# Shaping a minibinder against a lysozyme

The target is a lysozyme from Nostocales.

Target sequence: MWGSTIKEDGSKWQLGDRITQERADKLLISQLGARYMRDLEQSVPFWEQMNEYQKGALLSFGYNLGSKFMTEGDFDSIRRILKNKQWEELPEILSLYRNPGTHVELGLKRRRYAEGLVWLGVSVEEAYRKAMAIAQISDRLSNTFQLQR

Starting binder: MTKEERRLLRFALKIQVLLEFFFIVGDDEDDDDEIEEILRRSRELEKEMNEEDEEMDKNGDFLFN

In silico complex, binder last:
Amino acid sequence: MWGSTIKEDGSKWQLGDRITQERADKLLISQLGARYMRDLEQSVPFWEQMNEYQKGALLSFGYNLGSKFMTEGDFDSIRRILKNKQWEELPEILSLYRNPGTHVELGLKRRRYAEGLVWLGVSVEEAYRKAMAIAQISDRLSNTFQLQR
Amino acid sequence: MTKEERRLLRFALKIQVLLEFFFIVGDDEDDDDEIEEILRRSRELEKEMNEEDEEMDKNGDFLFN
Repeated sequence: MWGSTIKEDGSKWQLGDRITQERADKLLISQLGARYMRDLEQSVPFWEQMNEYQKGALLSFGYNLGSKFMTEGDFDSIRRILKNKQWEELPEILSLYRNPGTHVELGLKRRRYAEGLVWLGVSVEEAYRKAMAIAQISDRLSNTFQLQR
Repeated sequence: MTKEERRLLRFALKIQVLLEFFFIVGDDEDDDDEIEEILRRSRELEKEMNEEDEEMDKNGDFLFN
């Protein structure tokens, strides 16, 4: 189950179970991925000017929070910067969408940070490693995003 | 679907697969050994997917020529 650490029978998800579940979910998401891509292609301004890393970061955001974030839900900040083509703001704006005060906030903070790094062209593995270094919710998102780079 | 669109979707799926582990490993205290195992398994899955894509592209190109 997405976002759950407890199975329906009350046992905890184990690492092997989670890798198997992610493989099954990946096959399902692959069958639905074209729909998500079309939703973003039709709604995100300047989509065709984005490179693969930028598109991938936004697709990851949409897989997590819904592919209609430009038109539905409470996403005013990311809508504004995308409509105004303020692309340098995107990594920081992503961090707003971490569900503050909930038990999933640290995981979402890590995910948003990794998505911001991917937006900037960092490889997915390096983005994952850097996001795992965030040990607590209060950790400051580093402006050592290699902005020149 | 074009080759470029399939490549984008595979990239986005790699991101999705890997980033879901933030919710699992964080609960288990961020064990470095567990992180490295996750990255190793992710690379194995990516290799399998790339091999399947290359076979599909080869067969598709052959069949549609």

All structures here are computer models, and all effects on binding are predicted from them rather than measured.

## The first helix and the connecting loop

How does D27N/E36M alter the interaction? The binder's loop residue Asp27 has no steady partner, while Glu36, on its second helix, forms a salt bridge with target Arg129.

The predicted interaction is diminished, and the starting binder remains the current lead. No reliable bound arrangement emerges. Losing the bridge may contribute, but the two changes cannot be separated here.

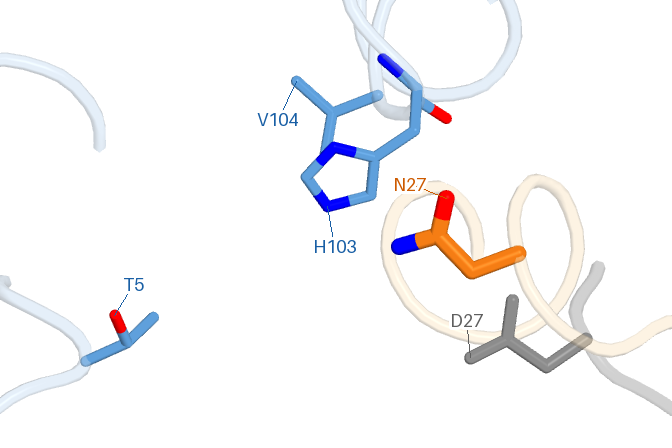
D27N near target Thr5, His103 and Val104, with the old side chain gray, the new one orange and target residues blue. Dashes in these pictures mark polar contacts in a single prediction; the text goes by what most predictions agree on, which may be fewer bonds.

Is Q16V/E20P worse at binding than the current lead? On the binder's first helix, Gln16 touches target Ile29 and Tyr63 and hydrogen-bonds to Arg111. Binder Glu20 pairs with that arginine but lies near the like-charged target Glu22.

Yes, it is predicted to be worse, and its placement is uncertain. Both polar links are removed, and proline may also distort the helix.

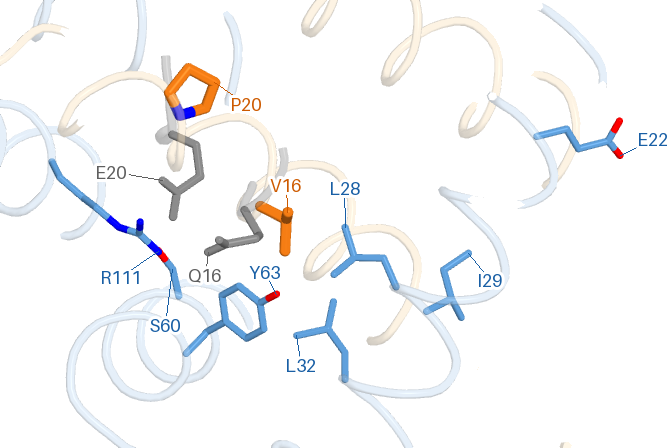
Q16V/E20P with target Glu22, Ile29, Tyr63 and Arg111.

How does F23E/I35K compare with the current lead in affinity? Binder Phe23, late in the first helix, rests against target Val104, Gly107 and Leu108. Binder Ile35, on the second, meets target Tyr128 and Met132.

It outperforms the lead in predicted affinity and is carried forward. Glu23 hydrogen-bonds to target Asn64 and forms a salt bridge with Arg111, while Lys35 keeps only target Met132. The new polar links may outweigh the lost packing.

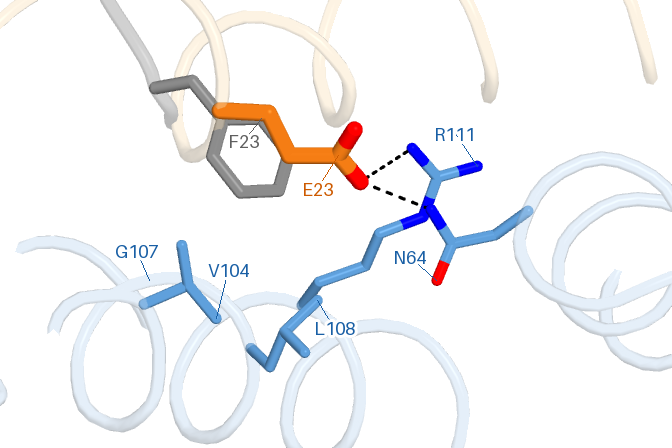
F23E with target Asn64, Val104, Leu108 and Arg111.

What is the likely effect of D30L/K35I? Binder Asp30, in the loop, has no lasting contact, and Lys35 touches target Met132.

A large gain in binding is predicted, making this the current lead. The binder shifts, Leu30 reaches target Met132, and the restored Ile35 meets both that methionine and target Tyr128. Covering this hydrophobic patch plausibly helps, though neither change earns sole credit. The gain comes even as Glu23 loses its bridge to target Arg111.

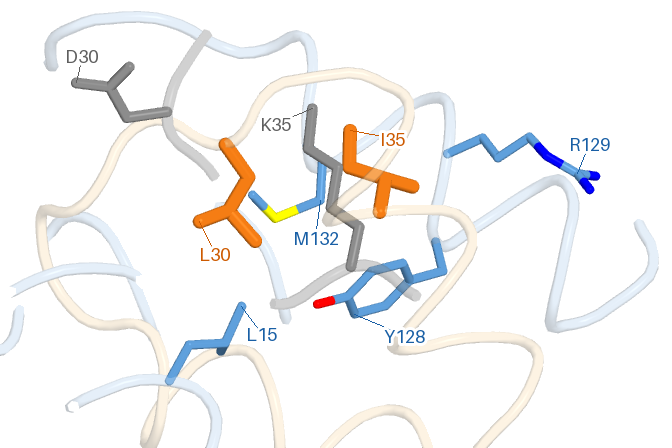
D30L/K35I near target Tyr128 and Met132, with the old binder laid onto the new pose.

## Along both helices

Does I24K/R41G help, hurt or make no difference? Binder Ile24 lies against target Arg18 and Glu22, and binder Arg41 against target Ile19.

It hurts predicted binding badly and is dropped. Lys24 touches target Trp2 and pairs with Glu22, but Gly41 scarcely reaches target Ile19. Lost packing and glycine's tendency to loosen helices may outweigh the new salt bridge.

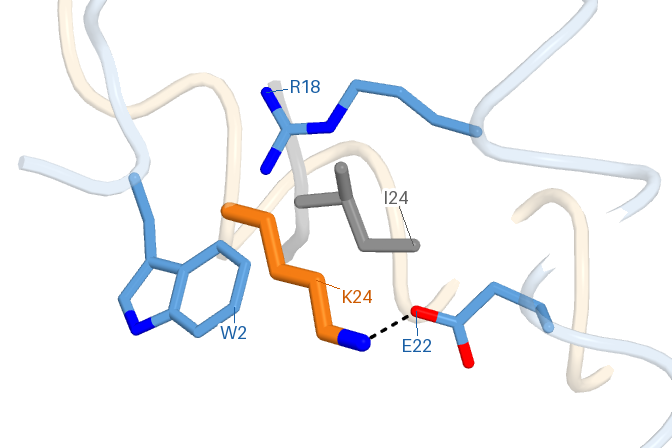
I24K with target Trp2, Arg18 and Glu22.

If we swap in E34R, does the binder hold on any differently? Its Glu34, early in the second helix, sits against target Lys12.

Yes, its modelled hold is far weaker, so Glu34 stays. Arg34 finds no steady partner, and binder Phe21 and Phe22 lose target Ile19 and Ala114, respectively. A positive side chain probably suits the neighboring lysine poorly.

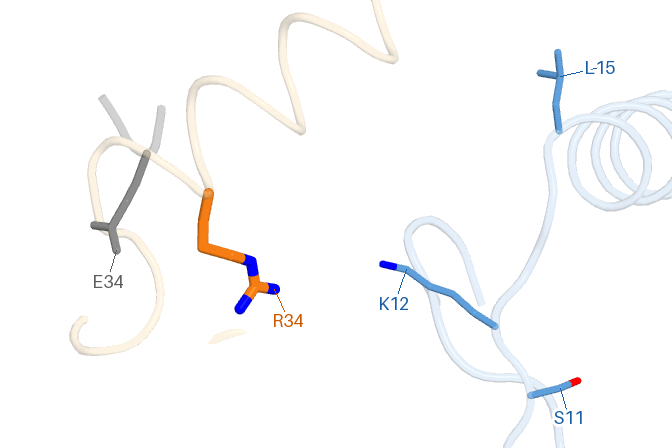
E34R with target Ser11, Lys12 and Leu15.

How does A12E alter the interaction? Binder Ala12, in the first helix, nestles against target Leu59 and Tyr63.

The predicted interaction is greatly diminished, and alanine is kept. No dependable pose is available to explain why, but this snug, largely nonpolar spot probably cannot accept a longer, charged side chain.

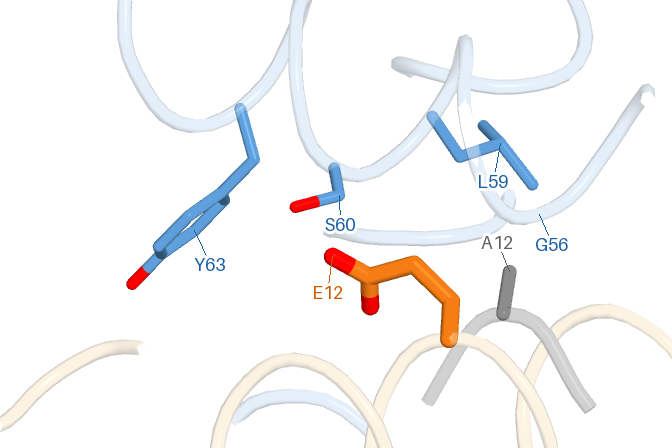
A12E with target Gly56, Leu59, Ser60 and Tyr63.

Is E36M, on its own, worse at binding than the current lead? Binder Glu36 still pairs with target Arg129.

Yes, it is predicted to be far worse and is set aside. Met36 makes no stable contact, and binder Ile35 comes away from target Tyr128 and Met132. Binder Leu39 also loses that tyrosine. The salt bridge may hold the second helix against this patch.

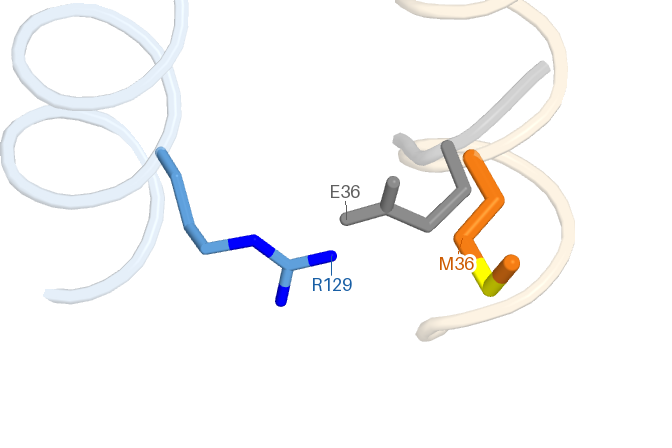
E36M with target Arg129.

## The first helix's binding face and its neighbors

How does E20S/F21Q compare with the current lead in affinity? Binder Glu20 forms a salt bridge with target Arg111, and binder Phe21 touches target Ile19, Glu22 and Tyr128.

Its computed affinity closely matches that of the lead, which stays. Ser20 touches target Gln21 and hydrogen-bonds to Asp25, while the binder's new Gln21 meets target Arg18 and Tyr128. Binder Leu45 and Glu48 lose target Arg23, so gains and losses may cancel.

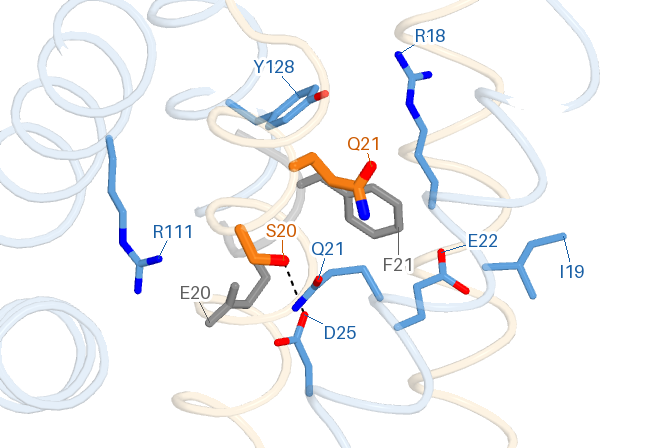
E20S/F21Q with target Arg18, Gln21, Asp25, Arg111 and Tyr128.

What is the likely effect of F22M? Binder Phe22 occupies a pocket lined by target Gly107, Arg110, Arg111, Ala114, Tyr128, Ala131 and Met132.

A loss in binding is expected, and Phe22 stays. Met22 keeps much of the pocket but misses target Gly107 and Ala114. A flexible chain seems to fill this space less well than the phenyl ring.

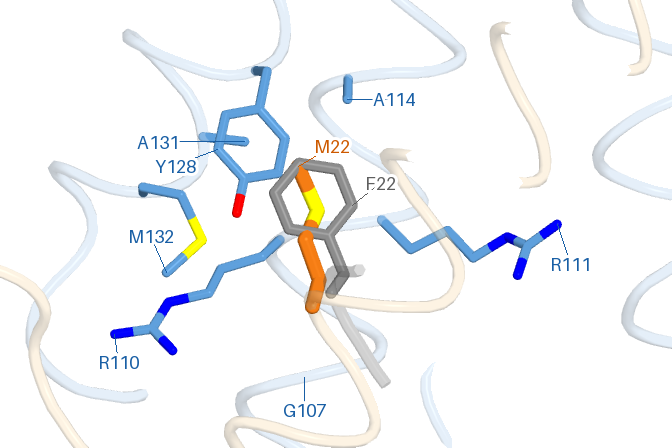
F22M with target Gly107, Ala114, Tyr128 and Met132.

Is E20W/L45Q helpful, harmful or neutral? Binder Glu20 pairs with target Arg111, while Leu45, on the second helix, leans on target Arg23.

It is very harmful to predicted binding and is discarded. Trp20 touches target Glu22, Gln45 only grazes target Arg23, and binder Glu48 loses its bridge to that arginine. Either tryptophan's bulk or the loosened second helix could be responsible.

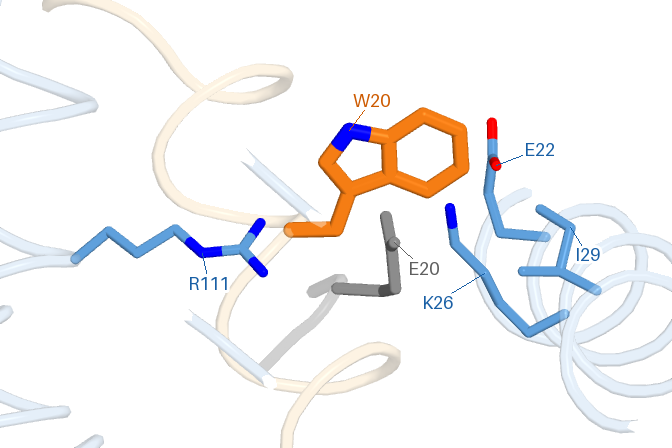
E20W with target Glu22, Lys26, Ile29 and Arg111.

With L8W/V17R swapped in, does the binder hold on differently? Its Leu8 fits among target Met37, Lys55 and Leu59, while its Val17 just brushes target Glu22.

Yes, it is predicted to lose much of its hold, so the lead stands. Arg17 gains a salt bridge with target Glu22, but Trp8 lies against target Glu52 and Lys55, leaving Met37 and Leu59. The large ring may not fit leucine's niche, though its effect is not isolated.

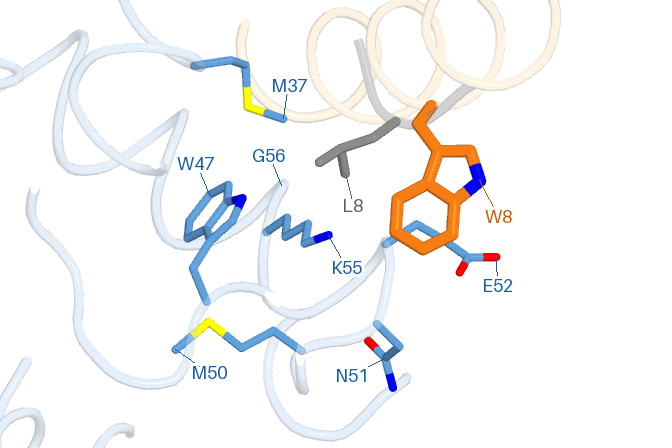
L8W with target Met37, Glu52 and Lys55.

How does E20S alone alter the interaction? Binder Glu20 is still paired with target Arg111.

The predicted interaction is enhanced, and this variant becomes the current lead. Ser20 gives up the bridge and rests against target Glu22. Serine may relieve repulsion from that glutamate without tryptophan's bulk or proline's backbone strain. The result also suggests that F21Q offset this benefit in the earlier pair.

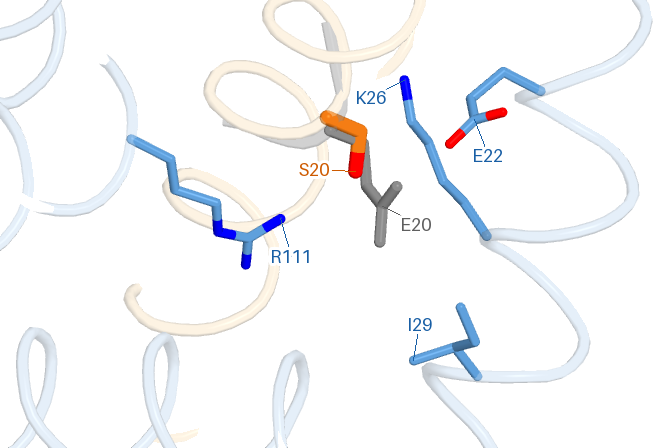
E20S with target Glu22, Lys26, Ile29 and Arg111.

## The pocket and the second helix

Is F22W worse at binding than the current lead? Binder Phe22 still spans the target pocket from Gly107 to Tyr128 and Met132.

Yes, its computed binding is far worse, so it is not kept. Trp22 retains the pocket contacts except target Gly107, but binder Lys14, Val17 and Leu18 lose target Val124, Lys26 and Glu125, respectively. The bigger ring may nudge the helix out of place.

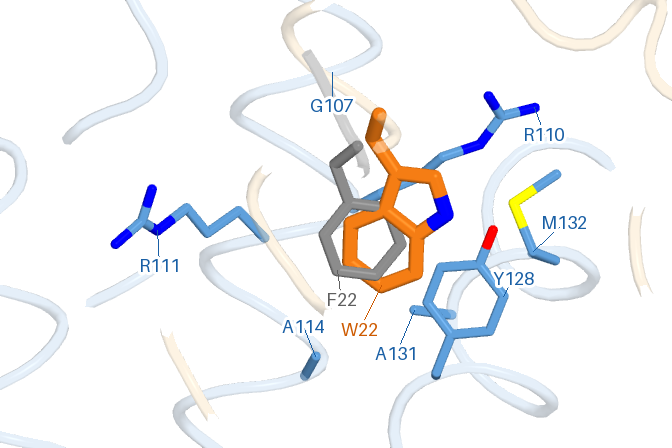
F22W with target Gly107, Arg111, Tyr128 and Met132.

How does F22Y/E34P compare with the current lead in affinity? Binder Phe22 sits in the same pocket, and binder Glu34 now forms a salt bridge with target Lys7.

It falls far short in predicted affinity, lacks a trustworthy pose and is dropped. Tyrosine may bury an unpartnered hydroxyl, while proline removes the bridge and could disturb the second helix. Either might explain the loss.

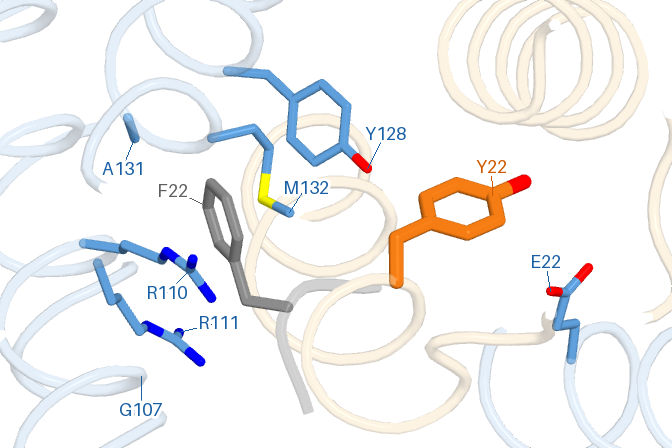
F22Y with target Glu22, Arg111, Tyr128 and Met132.

What is the likely effect of M49D? Binder Met49, late in the second helix, lies against target Lys26 and Leu27.

A large loss in binding is predicted, so Met49 stays. The binder shifts, Asp49 finds no lasting partner, and binder Val17 loses target Lys26. This site appears to favor nonpolar contact with the lysine's carbon chain over a short, oppositely charged neighbor.

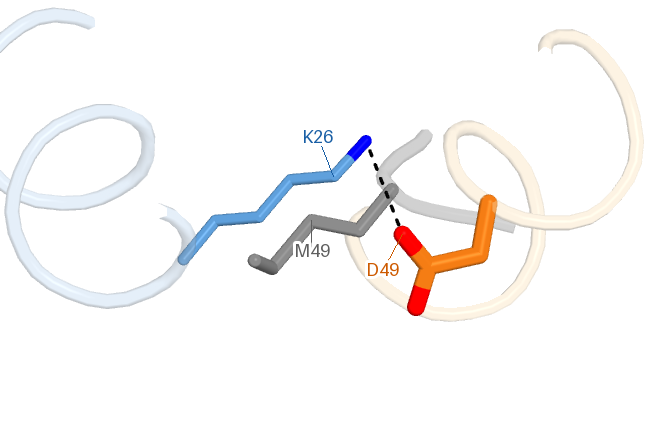
M49D near target Lys26, with the old binder laid onto the new pose.

## The whole interface

The best design carries E20S/F23E/D30L and is predicted to bind far better than the starting binder.

Final binder: MTKEERRLLRFALKIQVLLSFFEIVGDDELDDDEIEEILRRSRELEKEMNEEDEEMDKNGDFLFN

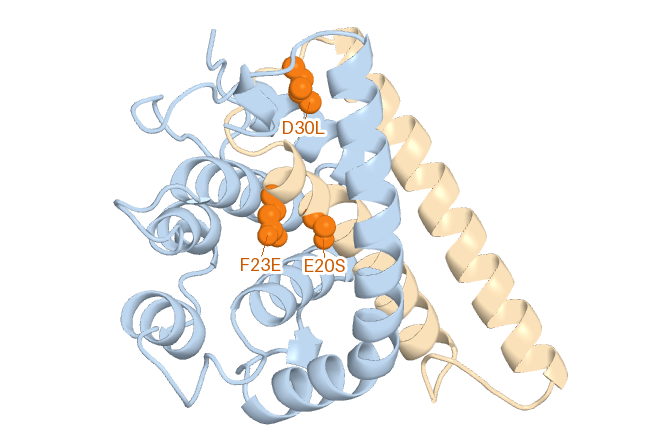
The final complex, with the target pale blue, the binder pale orange and the side chains changed by E20S/F23E/D30L as orange spheres.

On the binder's first helix, the predictions favor closely fitted nonpolar side chains. Phe22 beats both methionine and tryptophan in the pocket beside target Tyr128, and small Ala12 beats glutamate against target Leu59. Leu8 probably suits its niche too. Near target Glu22, small, neutral Ser20 is preferred. Binder Glu23 is retained, but it arrives with another change and ends without a steady contact, so its own value is uncertain.

In the loop and second helix, the predictions favor hydrophobic Leu30 and Ile35 over target Met132, and Met49 against target Lys26 and Leu27. They also favor acidic Glu34 near target Lys7 and Lys12, and Glu36 facing target Arg129.

They argue against enlarging well-fitted side chains, putting charge at binder positions 12 or 49, and removing the acids at 34 or 36. Proline and glycine in the helices also look unfavorable, although each appears only alongside another change.